# Substitutions in a minibinder against a DUF262 protein

The target is a DUF262 domain-containing protein from Paenibacillus.

Target sequence: MSIVDIKTVSLTNFSKVYTQLGIDYSNSLQIVDDYGTEDEQSIYVGTLLYNLEADKDFTFTTTTVGENSSLMVMDGVKRINAILRFLDGQITVGGKKVTEFKEEYLNKVTVLFTIIGADERGLNNEKS

Starting binder: NEEEEEEEDEEFELLDKMQKKQARFQAKRVVRALKEHNPNMSKEERLERLKKIFKDQGYSEEFLEELLKEV

Computed backbone of the complex, before any changes:
């Protein structure tokens, strides 16, 4: 399998872009038994906002379910939940709600979305 | 309040510095991932893909060229 798409996504667009991916949770292979406490989620989002080396990589895989292709979260379900809760106003970061951050600031913080799918050579395997 | 205006100006300067550092870190991660998962992609193709990814974020051509030299 190979990377078929990779892009940066600002926090101001995170919810919209994530929703537009159309994740099918009924077919997701999620191995998450704990989404973390609100304090842990707040610490992660704070790290994402201020730390250049924070884990900002989120990986999705294309899969075929019946005759349709869909996306599943391959890595980052826990981190996505923390970000969505912050953006939705459910948690704070450093005591601040999302509305207390400048939109210009949130727009400059970006994450990486990586789409992994079938190799573009995959229909004609050279050995078969 | 004048001190609030000065804090906002300082925040913008820190934000620009942060954004460029973020881009440098992310560019290295993108190149590493492409090398690992897309080994048939040439170095030139990787650099063009990287440039396209960050060009949409509004970075100057000069900064993009610096990024390409660093990875």
């Amino acid at each position: 399998m190979s990377i078929v798409d990779i892009k940066t996504v600002s926090l101001t667009n995170f919810s919209k872009v994530y929703t537009q991916l159309g994740i099918d949770y009924s077919n997701s292979l999620q191995i998450v038994d704990d989404y973390g406490t609100e304090d842990e989620q707040s610490i992660y989002v704070g790290t994402l906002l201020y730390n250049l080396e924070a884990d900002k990589d989120f990986t999705f895989t294309t899969t075929t379910v019946g005759e349709n292709s869909s996306l599943m979260v391959m890595d980052g379900v826990k981190r996505i939940n923390a970000i969505l809760r912050f953006l939705d106003g459910q948690i704070t970061v450093g005591g601040k709600k999302v509305t207390e951050f400048k939109e210009e600031y949130l727009n400059k913080v970006t994450v990486l979305f990586t789409i992994i799918g079938a190799d573009e050579r995959g229909l004609n395997n050279e050995k078969s | 309040n004048e001190e609030e205006e000065e804090e906002e100006d300082e925040e913008f300067e820190l934000l620009d510095k942060m954004q460029k550092k973020q881009a440098r870190f992310q560019a290295k991660r993108v190149v590493r991932a492409l090398k690992e998962h897309n080994p048939n992609m040439s170095k030139e193709e990787r650099l063009e893909r990287l440039k396209k990814i960050f060009k949409d974020q509004g970075y100057s051509e000069e900064f993009l060229e610096e990024l390409l030299k660093e990875v």

All structures and binding effects here are computed predictions that only experiments could confirm.

## E to D at position 8, Q to T at position 22

Binder loop residue E8 has no lasting target contact. Q22, in helix 1, hydrogen-bonds to target K56, T110 and the K108 backbone, and rests against V109. Shortening both is predicted to destabilize the complex greatly, so the starting design remains the incumbent. No reliable pose emerges. Threonine probably cannot reach glutamine's partners, though neither substitution is isolated.

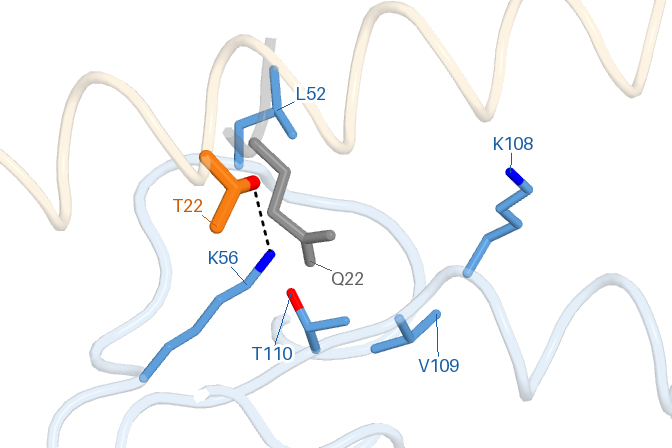
Q to T at position 22, with the old side chain gray, the new one orange, and target residues including K56, K108 and T110 blue. Here and below, any dashes link polar atoms that lie close in one sampled model; a bond that most other predictions lack is treated as absent in the text.

## L to Q at position 15, L to I at position 34

Both leucines lie in helix 1, L15 against target E104, Y105 and K108, and L34 against target I3. The predicted result is severe destabilization, and the mutant is dropped. Its placement is uncertain. Polar glutamine may suit the target helix poorly, or isoleucine's branching may disturb packing.

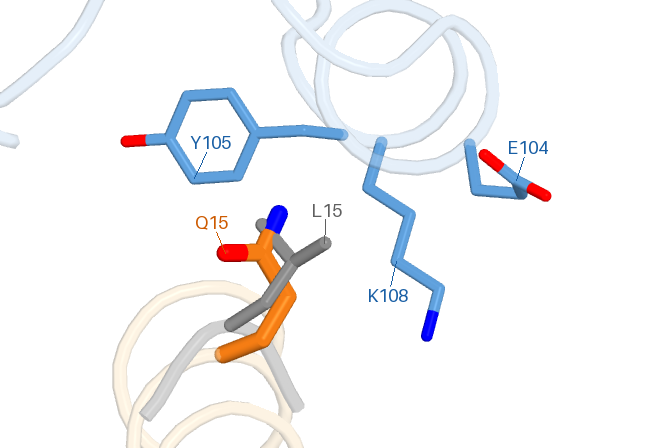
L to Q at position 15, with target E104, Y105 and K108.

## L to W at position 15, Q to F at position 22

Aromatic rings replace L15, which leans on the target helix, and Q22, which hydrogen-bonds around target T110. Together they are predicted to destabilize the complex strongly, and neither is kept. No dependable pose results. Phenylalanine cannot make glutamine's side-chain hydrogen bonds, and either ring may be too bulky.

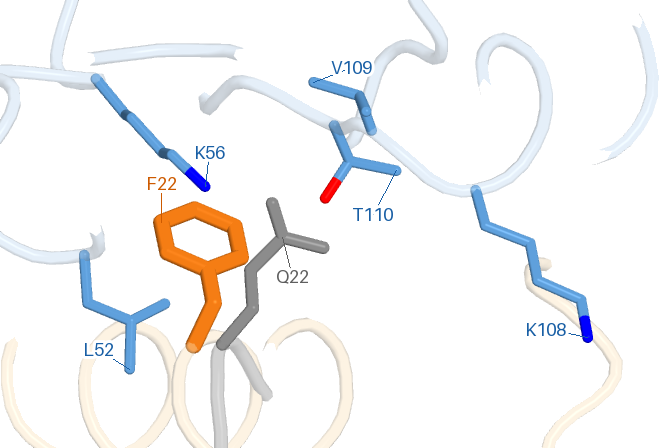
Q to F at position 22, with target K56, V109 and T110.

## L to R at position 15

Only binder L15 changes, beside target E104, Y105 and K108. Arginine is expected to destabilize the complex sharply, so leucine stays. The binder has no well-defined placement. Despite the nearby acidic E104, this site probably favors hydrophobic packing against the tyrosine ring and its neighbors' aliphatic stems.

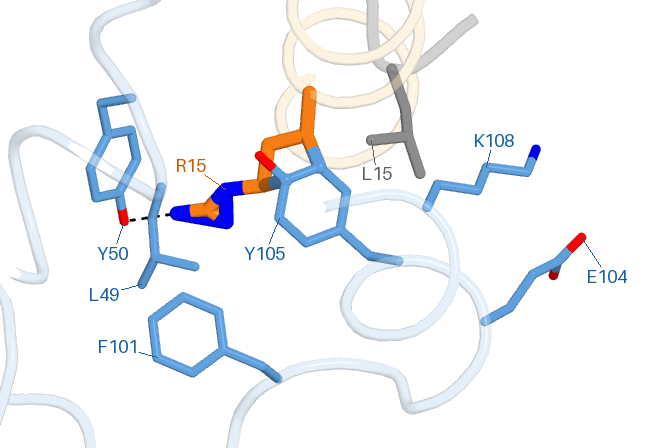
L to R at position 15, with target E104, Y105 and K108.

## F to E at position 12, R to K at position 29

In helix 1, F12 grazes target E104, while R29 lies against target D57 and forms a salt bridge with it. This pair is predicted to stabilize the complex, and the mutant becomes the incumbent.

E12 still grazes E104, and K29 keeps the bridge. Binder R49 gains a salt bridge to target D5 and a hydrogen bond to the I6 backbone, while target K108 loses its packing with binder L15 and hydrogen bond with Q19. Replacing a probably exposed ring may help, but neither substitution can be credited alone.

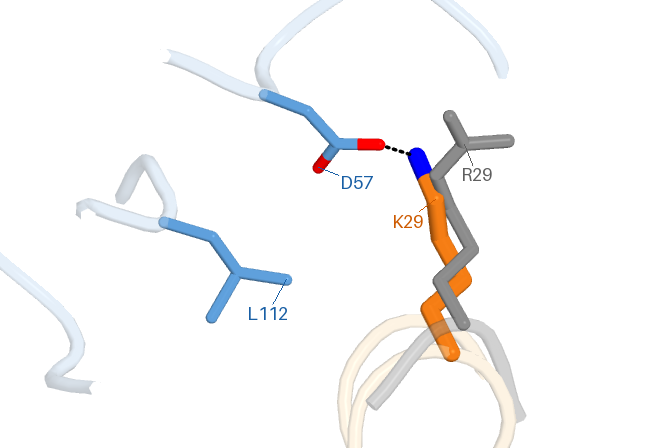
R to K at position 29, with target D57 and L112.

## K to R at position 52

Binder K52, in helix 2, has no persistent target partner. Predicted stability is essentially unchanged with arginine, and the incumbent stands. R52 also finds no partner. Binder L34 gains contact with target I6 and binder R49 loses its new bonds, suggesting that those bonds contribute little.

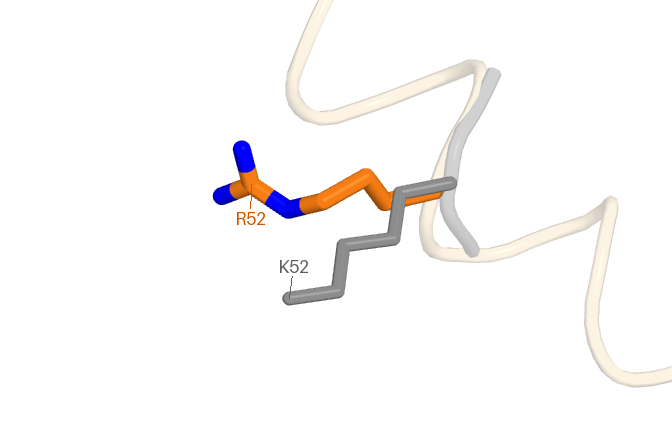
K to R at position 52, with no target residue close enough to draw.

## E to K at position 45, I to F at position 53

Within helix 2, E45 makes no regular target contact, whereas I53 sits against target I6. The substitutions are predicted to destabilize the complex severely and are discarded. With no trustworthy pose, the cause is unclear: phenylalanine may crowd the target strand, or the charge reversal may unsettle the binder.

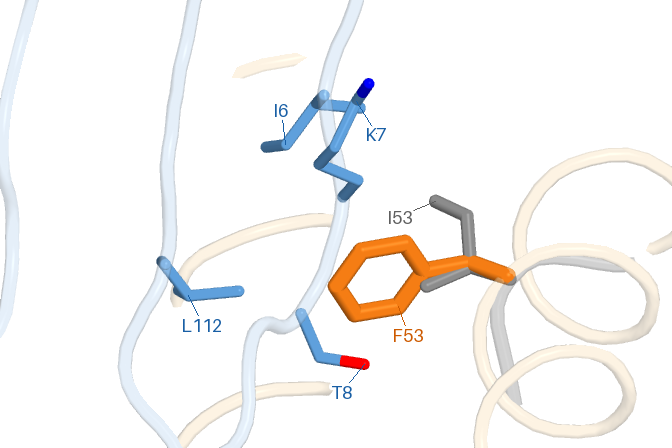
I to F at position 53, with target I6, K7 and T8.

## K to A at position 21, N to S at position 38

K21, in helix 1, touches target L52. Binder loop residue N38 rests on target I3 and hydrogen-bonds to its backbone. Trimming both is predicted to destabilize the complex, so the incumbent stays.

A21 hardly reaches L52, and S38 only brushes target S2 and V4. Binder L34 and H37 shift from I3 to target I6 and V4, respectively. The lost hold on I3 is a plausible cause.

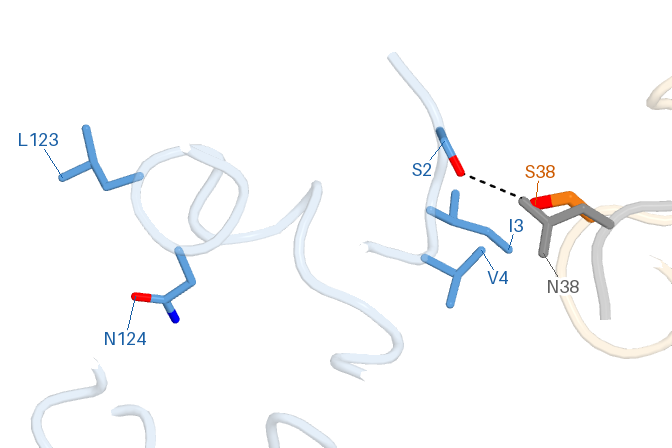
N to S at position 38, with target S2, I3 and V4.

## L to W at position 15, Q to H at position 57

The incumbent's L15 contacts target E104 and Y105, while Q57, in helix 2, hydrogen-bonds to the side chain and backbone of target T8. A large predicted destabilization rules this mutant out. No convincing pose is found. Tryptophan may overfill the leucine site, and histidine may miss glutamine's bonding geometry.

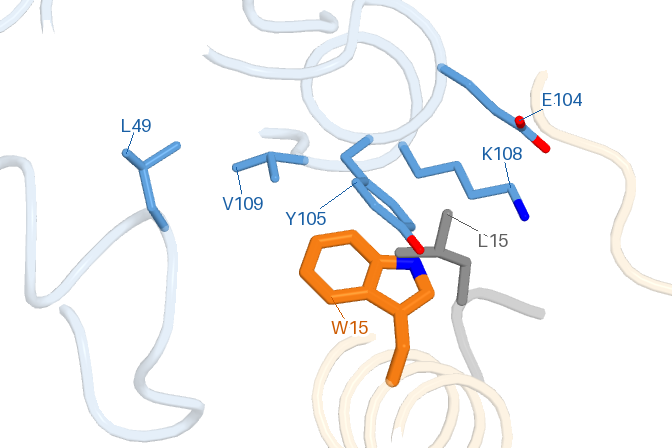
L to W at position 15, with target E104, Y105 and K108.

## L to K at position 34

Binder L34 makes a hydrophobic contact with target I3. Lysine alone is predicted to destabilize the complex greatly and is not kept. The binder's position becomes uncertain, probably because a charged group is costly to bury against isoleucine.

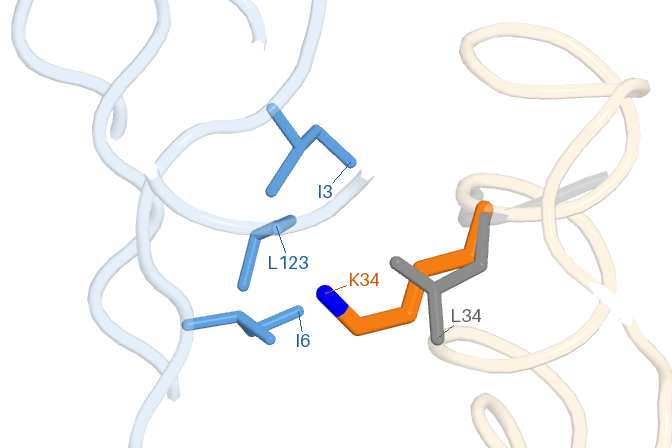
L to K at position 34, with target I3, I6 and L123.

## F to I at position 25

In the incumbent's helix 1, F25 lies against target E53. Isoleucine is predicted to stabilize the complex, making this mutant the incumbent.

I25 contacts target L52 instead, and binder L15 regains target K108. Binder Q26 leaves target L112, and binder R49 loses its bonds to target D5 and I6. A compact aliphatic side chain against leucine is probably a better match for this target loop than a ring against glutamate.

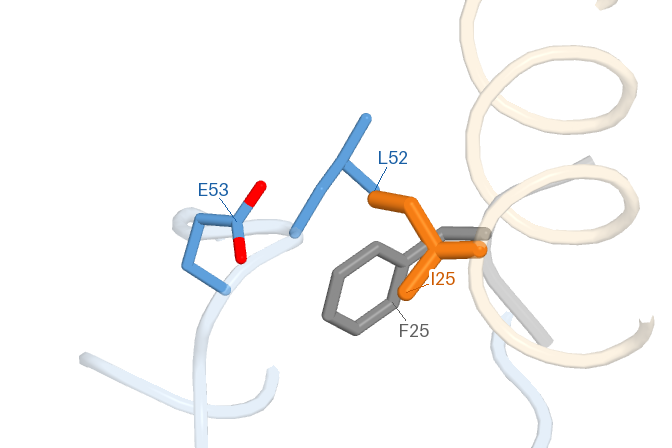
F to I at position 25, with target L52 and E53.

## E to K at position 11, L to Y at position 34

E11, in helix 1, forms a salt bridge with target K102, and binder L34 touches target I3. In the prediction, this pair strongly destabilizes the complex, and it is dropped.

K11 has no steady partner, while Y34 contacts target I3 and I6. Binder M18 leaves target K108, and binder I53 shifts from target K7 to T8. Trading a salt bridge for like charges is a likely cost, though tyrosine's bulk may also displace the binder.

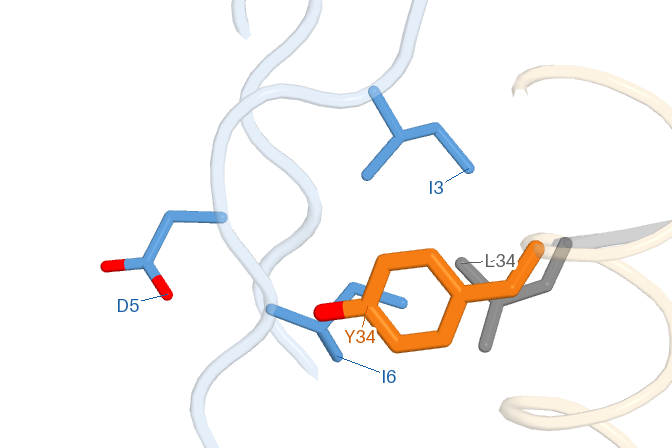
L to Y at position 34, with target I3, D5 and I6.

## K to A at position 21, K to R at position 52

Binder K21 leans on target L52, while binder K52 has no regular partner. The substitutions leave predicted stability about the same and are not adopted. A21 only skims the leucine, and R52 remains free. The K21 contact seems dispensable, which points to the change at 38 in the earlier alanine mutant, although the incumbent has since changed.

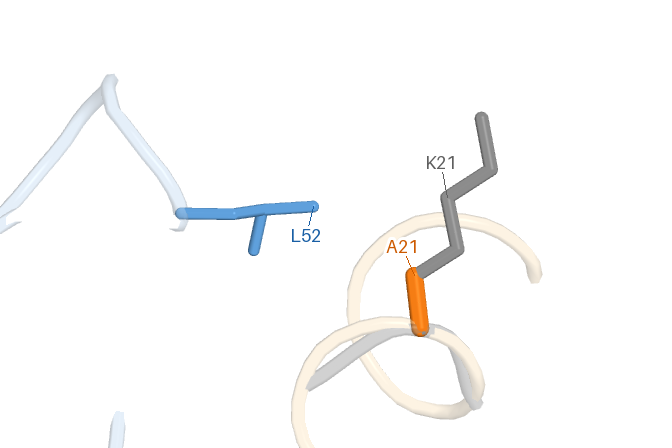
K to A at position 21, with target L52.

## E to R at position 10

Binder E10 occupies a loop without lasting target contact. Reversing its charge is predicted neither to stabilize nor to destabilize the complex appreciably, so the incumbent holds. R10 is equally unengaged, which probably explains the tolerance.

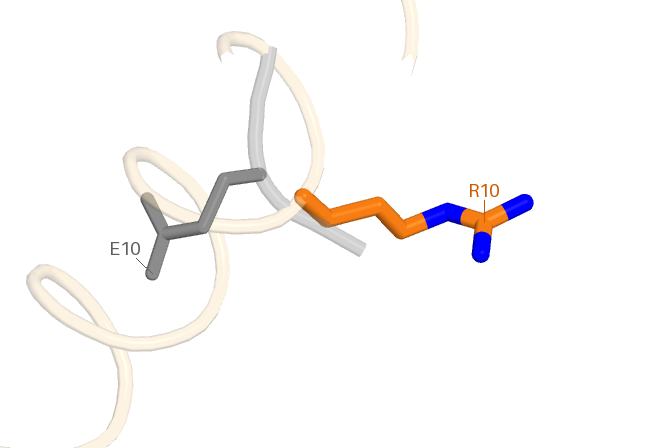
E to R at position 10, with no target residue close enough to draw.

## L to A at position 14, K to R at position 52

Neither L14 in helix 1 nor K52 in helix 2 consistently touches the target. Computed stability hardly moves, and the incumbent is retained. A14 and R52 also lack partners, while binder I53 loses target K7. Unlike its neighbor L15, L14 apparently contributes little to the interface.

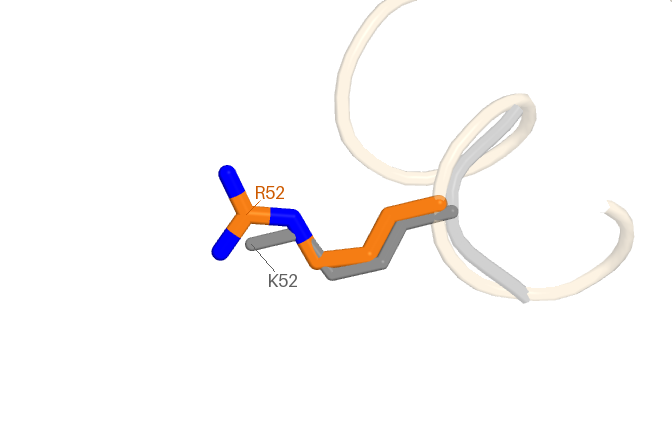
K to R at position 52, with no target residue within drawing range.

## Q to I at position 26, Q to H at position 57

Binder Q26, in helix 1, hydrogen-bonds to the side chain and backbone of target T110, as binder Q57 does with target T8. Replacing both is predicted to destabilize the complex severely, so the glutamines stay. The pose is unreliable. Isoleucine has no polar group and histidine has a different reach, so either may break the bonding to these strands.

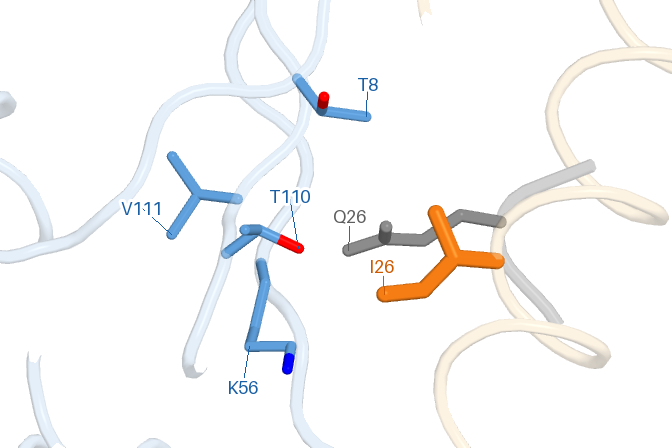
Q to I at position 26, with target T8, K56, T110 and V111.

## The resulting design and what the target wants

The best design carries F to E at position 12, F to I at position 25 and R to K at position 29. It is predicted to form a more stable complex than the starting binder, with a confidently modelled interface.

Final binder: NEEEEEEEDEEEELLDKMQKKQARIQAKKVVRALKEHNPNMSKEERLERLKKIFKDQGYSEEFLEELLKEV

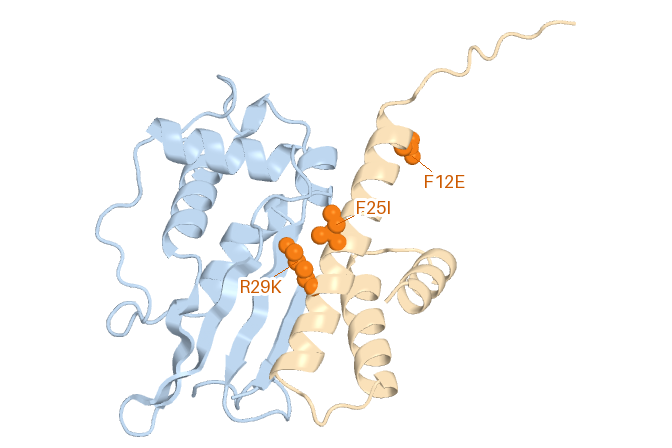
The final complex, with the target pale blue, the binder pale orange and the substituted side chains as orange spheres.

The predictions favor medium-sized aliphatic side chains along binder helix 1: L15 against the target helix around Y105, I25 against target L52, and L34 against target I3. Single substitutions support these choices and argue against a positive charge at 15 or 34.

Paired substitutions suggest, less directly, keeping binder amides that hydrogen-bond to the target's backbone: Q22 and Q26 at T110, N38 at I3, and Q57 at T8. The favored design also places binder I53 on target I6, acidic E11 opposite target K102, and basic K29 opposite target D57. Shortening or replacing the amides, reversing the charge at 11, or adding aromatic bulk at 15, 22, 34 or 53 all appear risky. Binder positions 10, 14, 21 and 52 seem to tolerate the substitutions tried, without predicted gain.